Target, a bacterial cupin type-2 domain-containing protein: MKFENLFAPANTPTTDEVFEKLLSTSHFTLERIISTGQATPPGEWYNQEQDEWVILLSGSAGLLFEAQDTIQVLRPGDYVHIPAHLRHRVEWTDSSQPPVWLALHYKKTSPDN

Starting binder, a 71-residue minibinder: DEEEEEAEEALAYAFIPVLEYMKEAVAEGKVKSPEDKRVAKMILKAFKKQVPDDPEVNKLADMVDKMIDQQ

The predicted pose of the binder on its target:
């Protein structure tokens, strides 16, 4: 099984988000995500066991963290660290210029004990 | 601020293999178009801003950046 190419053209799907796992170890997973206007369903929140670092590479999107009243708008080059167990949701994604994300999910190392 | 420092180190640890992956992609000629180069440099800049005091991340990011410019 060959590794995917982060720099290969991202052919935008018309219906569903595409998740491409680029690299994976016991400590982290690196994914490229292509969105097509999807948003987190109303009343639902992501609540993850691992920390996430994510950068937007193209398009735009709005993130909302449960502790905040303001949607954080991301544009290309913007990134955010999302601590494990911090509830968040994607309020909107750009449907006209589909967003491409690079997401890194990782575990805290042994010093966290 | 020991917790903040440990969180930064954990993230830097994860960035290193991503930088090595990007370095290999550049060496293999996979970062060709102006758009590919722009995206690659966007990622490198973000890594350096996230962990600005990590010497290994800074060194690798600068190396990859230089390799991109040499193509």

The site is a largely hydrophobic face of the target, built from strand residues including F28, L30, W53, L57, Y79, L102, L104 and Y106, with helical L6 and F7 at one side. The binder covers it with two helices. Helix 1 presents L11, A14, F15, V18 and Y21, and helix 2 presents D36, M42, I43, A46, F47 and Q50.

All structures and effects are computed, each effect coming from a comparison of predicted interfaces, and none is measured. Mutations always refer to the binder. Each variant is made from, and compared with, the best design so far, called the baseline.

## Variant 1: I43W/K49A/Q50M

In the I43W/K49A/Q50M variant, recognition of the target is predicted to be far poorer. In the baseline, I43 lies against target L57 and L102, K49 against Y79, and Q50 hydrogen-bonds to W53. The variant cannot be placed reliably, so its contacts are unknown. Crowding by tryptophan and loss of the glutamine's hydrogen bond are both plausible causes.

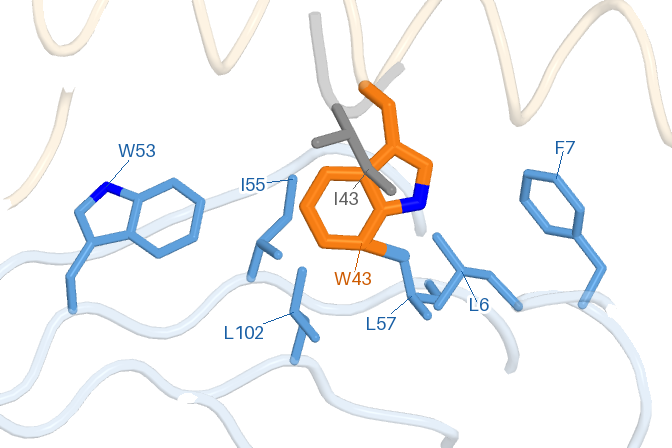
I43W near target W53, I55, L57 and L102, with the old side chain gray, the new one orange and target residues blue. In every panel, a dashed line is a polar contact in that particular model; the text follows the consensus of the predictions, so the two can differ.

## Variant 2: E6D/A10V/M42L

E6D/A10V/M42L is predicted to be a neutral change. In helix 1, D6 gives up the contact with target P111 and only grazes T109, while V10 meets Y106 more fully than alanine does. In helix 2, L42 keeps target P76 and G77 but loses L57. These small shifts may be unimportant or may cancel, and the baseline is kept.

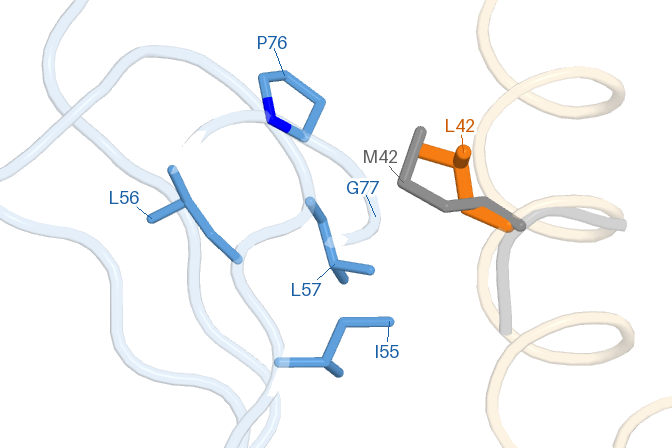
M42L beside target L57, P76 and G77.

## Variant 3: K49R

Once K49R is introduced, the modelled interaction persists essentially unaltered. Lysine rests against target Y79, whereas arginine only brushes it, and binder A10 gains a contact with target K108. Either long, positively charged side chain seems acceptable here, and the mutation is not retained.

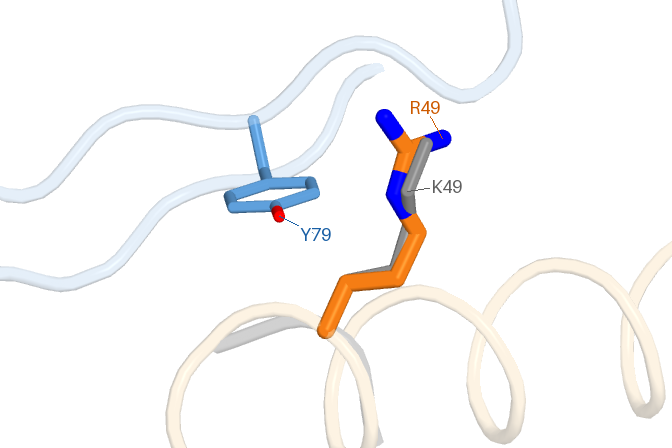
K49R next to target Y79.

## Variant 4: A14F/V18W/A46Y

With A14F/V18W/A46Y, predicted recognition is much poorer. All three original side chains are small and face the target: A14 meets F28, L104 and Y106, V18 meets L30, and A46 meets W53 and Y79. No dependable binding arrangement emerges for the variant. Three added aromatic groups probably hold the helices off the surface, although none can be blamed individually.

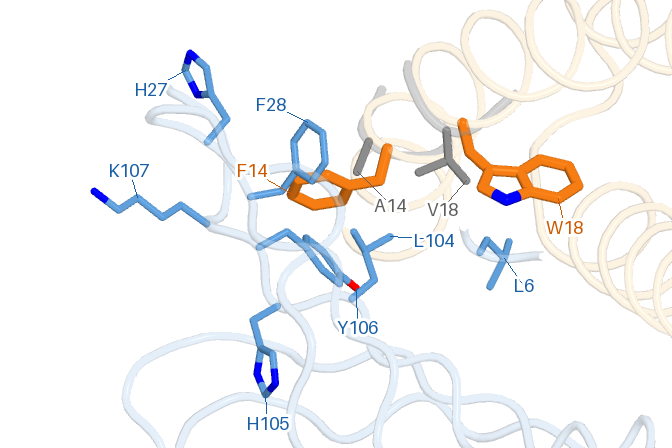
A14F and V18W, laid onto the earlier design's pose, near target H27, F28, L104 and Y106.

## Variant 5: E6D/F15W/V18A

The computed assessment of E6D/F15W/V18A is a probably weaker binder. W15 touches the same target residues as phenylalanine, W53 and L104, but A18 barely reaches F28 and L30, and D6 has no steady partner. New contacts from binder Y21 to target L22 and from V39 to F7 do not compensate. Since E6D is part of the neutral variant 2, the likelier cause is the redistribution of bulk at positions 15 and 18.

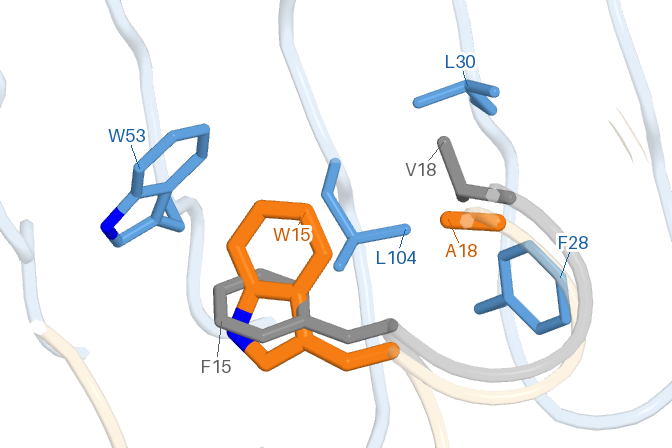
F15W and V18A facing target F28, L30, W53 and L104.

## Variant 6: E6M/R38Q/F47H

On introduction of E6M/R38Q/F47H, the interaction is predicted to weaken. M6 trades target P111 for a glancing contact with T109, and Q38 loses the arginine's marginal contact with L57. F47 lies against target W53, but the more polar histidine makes no lasting contact. That lost nonpolar cover is a reasonable explanation, though it is not tested alone.

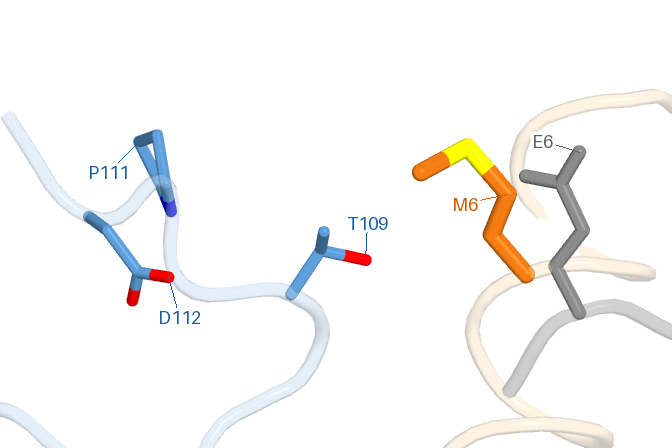
E6M near target T109, P111 and D112.

## Variant 7: A46V

In the A46V variant, the target is predicted to be recognized less well. Valine keeps the alanine's contacts with target W53 and Y79 and adds I55, while binder A10 picks up K108. One helical turn away, however, binder Q50 stops packing against W53. The branched side chain appears too large for this close approach, so its extra contact may come at a neighbor's expense.

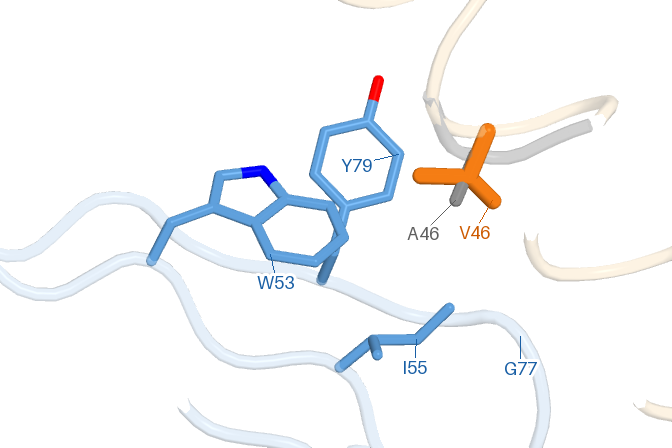
A46V among target W53, I55, G77 and Y79.

## Variant 8: E6R/A46L/Q50S

E6R/A46L/Q50S is predicted to bind far more weakly, and its position on the target is unresolved. The mutations reverse the charge beside target P111, enlarge the residue facing W53 and Y79, and shorten the side chain that hydrogen-bonds to W53. Crowding by leucine would agree with the A46V result, but the other changes may contribute.

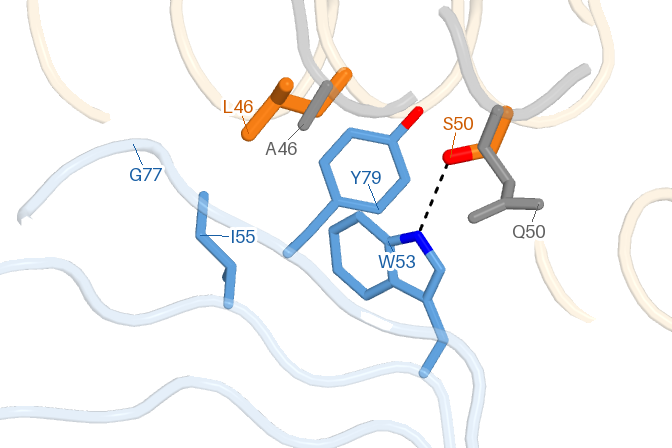
A46L and Q50S with target W53, I55, G77 and Y79.

## Variant 9: D36N

Once D36N is introduced, the modelled interaction strengthens. Both residues lie against target F7 from helix 2, but asparagine also forms a hydrogen bond to its backbone. Binder A10 again gains target K108. The amide can donate a hydrogen bond, which the carboxylate cannot, and it removes a charge beside an aromatic ring; either could explain the gain. This variant becomes the baseline.

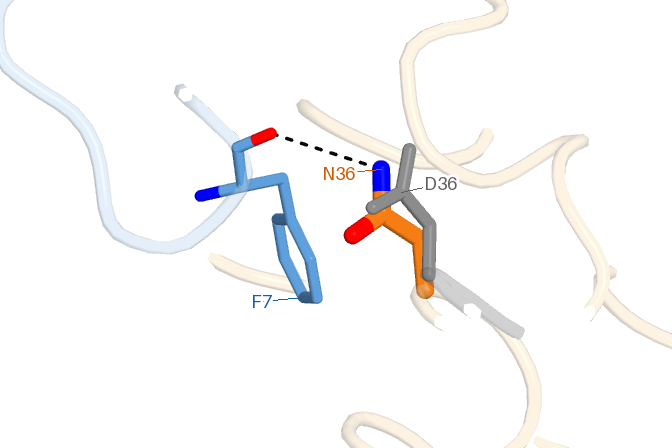
D36N beside target F7.

## Variant 10: K30Y

In the K30Y variant, predicted recognition remains about the same. This binder loop position only skims target N5 and F7 as lysine, whereas tyrosine settles against F3 and N5. The added contact brings no evident benefit by itself, and the D36N baseline stands.

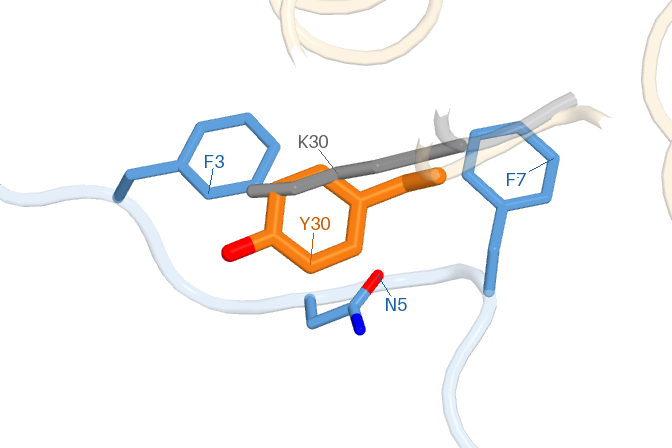
K30Y near target F3, N5 and F7.

## Variant 11: L11I/V31W/A46L

L11I/V31W/A46L is computed to be a much poorer binder, with no trustworthy placement on the target. In the baseline, L11 contacts target W53 and Y106, and loop residue V31 contacts F7. Branching near the backbone at position 11 or bulk at position 31 could disturb these contacts, and enlargement of A46 is again a suspect.

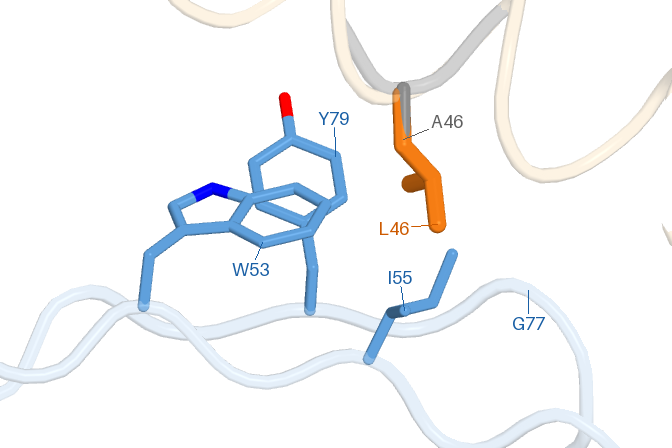
A46L, laid onto the earlier design's pose, with target W53, I55, G77 and Y79.

## Variant 12: A46V

When A46V is introduced into the D36N baseline, the predicted interaction weakens. Valine again adds target I55 to W53 and Y79. This time two binder neighbors lose packing, Q50 against W53 and K49 against Y79. The same result in two backgrounds supports the inference that alanine lets this part of helix 2 sit close to the target.

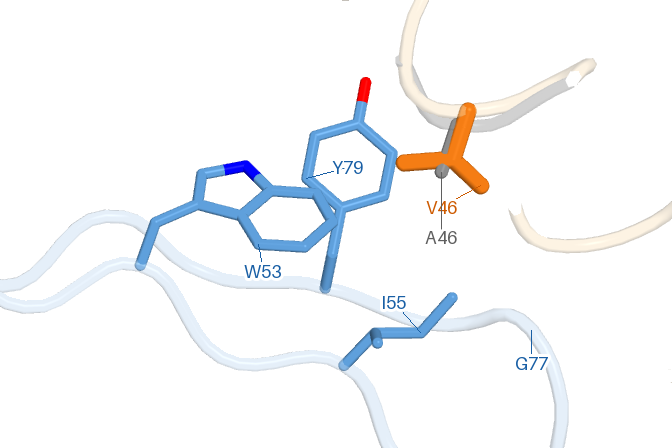
A46V facing target W53, I55 and Y79.

## Variant 13: L11F/N36F/V39L

In the L11F/N36F/V39L variant, modelled recognition is far poorer. F11 adds target H81 to W53 and Y106, and L39 keeps L57. F36 touches target F7 and A8 but cannot make the asparagine's hydrogen bond. Binder Y21 gains target F3 but loses its hydrogen bond to the L6 backbone, and A25 leaves F7. The larger side chains may unsettle the fit around target L6 and F7, outweighing the new contacts.

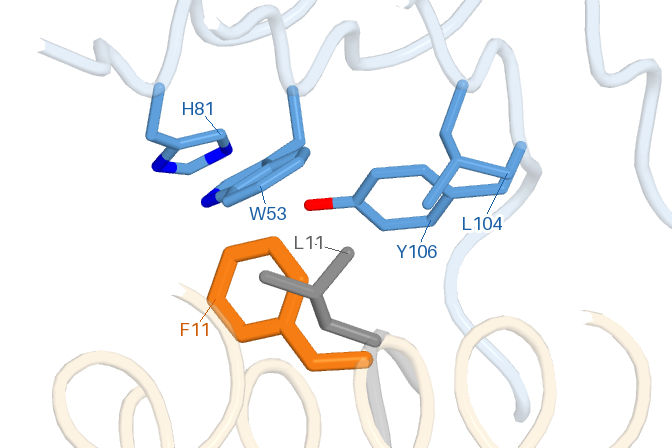
L11F among target W53, H81, L104 and Y106.

## Variant 14: A14T/K30Y/F47M

The prediction for A14T/K30Y/F47M is a probably better binder. T14 keeps the alanine's contacts with target F28 and L104, adds Y106, and hydrogen-bonds to H27. Y30 lies against target F3 and E4, while M47 touches W53 only lightly compared with phenylalanine. Binder V18 also gains target L104, and Y21 gains F3.

Threonine offers a hydroxyl for little added bulk, making it an attractive explanation, and K30Y alone is neutral. Neither A14T nor F47M is isolated, however, so the gain belongs to the combination. All three mutations enter the baseline.

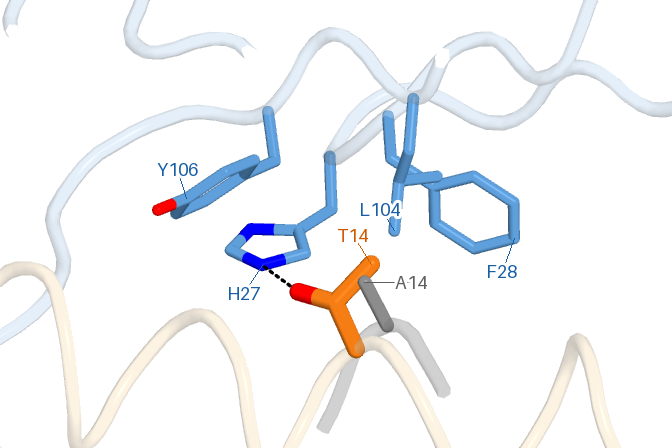
A14T with target H27, F28, L104 and Y106.

## Variant 15: K66A

After K66A is introduced, the interaction is predicted to persist much as before. The position lies in helix 3, where neither lysine nor alanine makes steady contact with the target. The mutation is not carried forward.

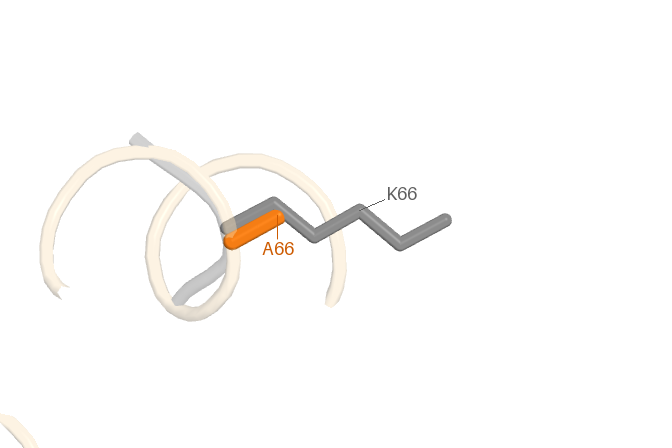
K66A, with no target residue close enough to be drawn.

## Variant 16: A10E/Y21M/V39D

For A10E/Y21M/V39D, recognition is predicted to fall sharply. E10 keeps target Y106 and K108 and forms hydrogen bonds with T109, which binder Y13 now also touches. Y21 spans target F3, L6, L23 and L30, but methionine retains only L30. D39 scarcely meets target L57 or F7, replacing a nonpolar contact with a charge. The hydrophobic losses appear to outweigh the new polar bonds at the edge.

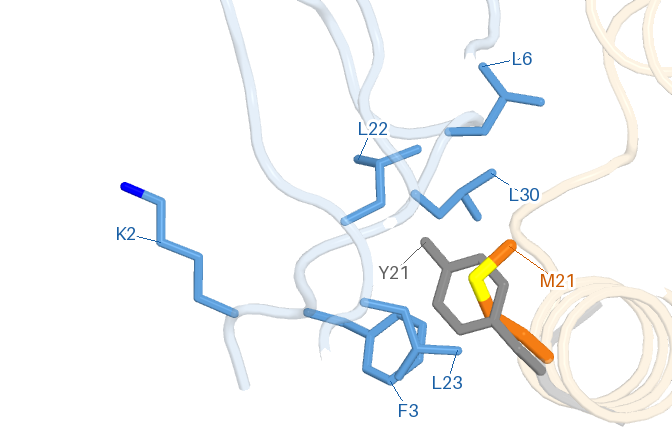
Y21M near target F3, L6, L23 and L30.

## Variant 17: E6V/L11E/A40E

E6V/L11E/A40E is expected to be a much weaker binder. Position 6 has no steady partner before or after. E11 hydrogen-bonds to target Y106 but loses W53, and E40 loses F7. Binder A25 and V31 also leave target F7, and Y21 leaves L6, although V39 gains F7. Carboxylates are costly to bury against nonpolar surfaces, which probably explains the retreat.

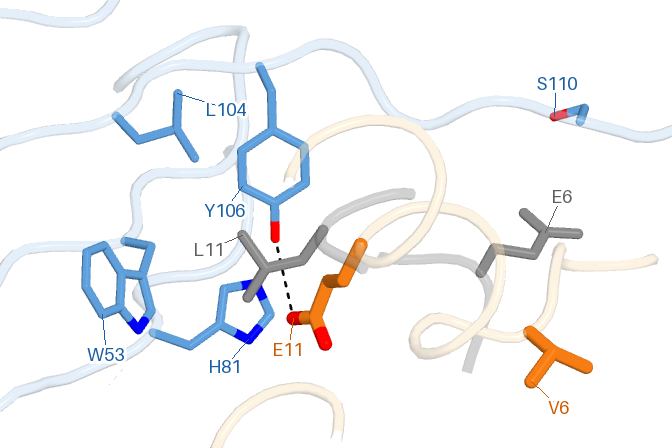
L11E and E6V, shown with target W53, H81, L104, Y106 and S110.

## Final design and preferences of the target

The best design is variant 14, which carries A14T/K30Y/D36N/F47M relative to the start. It is predicted to bind better than the starting design, and its interface is modelled with confidence.

Final binder: DEEEEEAEEALAYTFIPVLEYMKEAVAEGYVKSPENKRVAKMILKAMKKQVPDDPEVNKLADMVDKMIDQQ

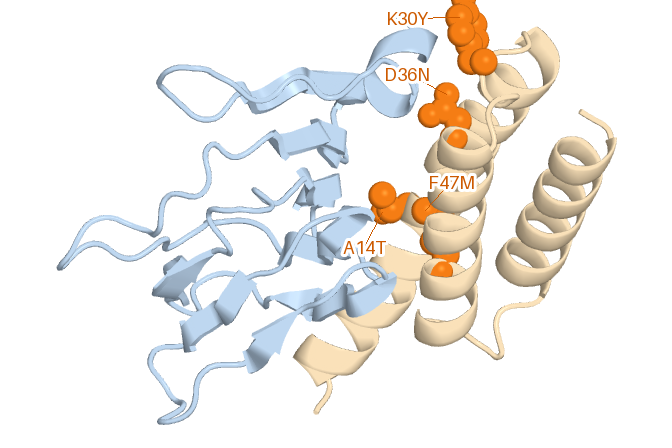
The final complex, with the target pale blue, the binder pale orange and side chains that differ from the start as orange spheres.

The predictions favor a closely fitted nonpolar interface. In helix 1, this means L11 and F15 against target W53, V18 against L30 and L104, and an aromatic Y21 spanning F3, L6, L23 and L30. In helix 2, aliphatic V39 and I43 cover target L57, while compact A25, V31 and A40 surround F7. Most of these preferences are inferred from contacts and combined mutations.

The firmest evidence favors alanine at binder position 46, facing target W53 and Y79, and asparagine at position 36, bonded to the F7 backbone. Small, polar T14 beside target H27 and Q50 beside W53 supply further hydrogen bonds. Binder positions 30, 49 and 66 tolerate the single substitutions tried.

The predictions argue against enlarging A46, crowding the interface with bulky aromatics, and placing acidic side chains at nonpolar positions 11, 39 and 40. Added contacts appear unhelpful when they displace those of neighboring residues.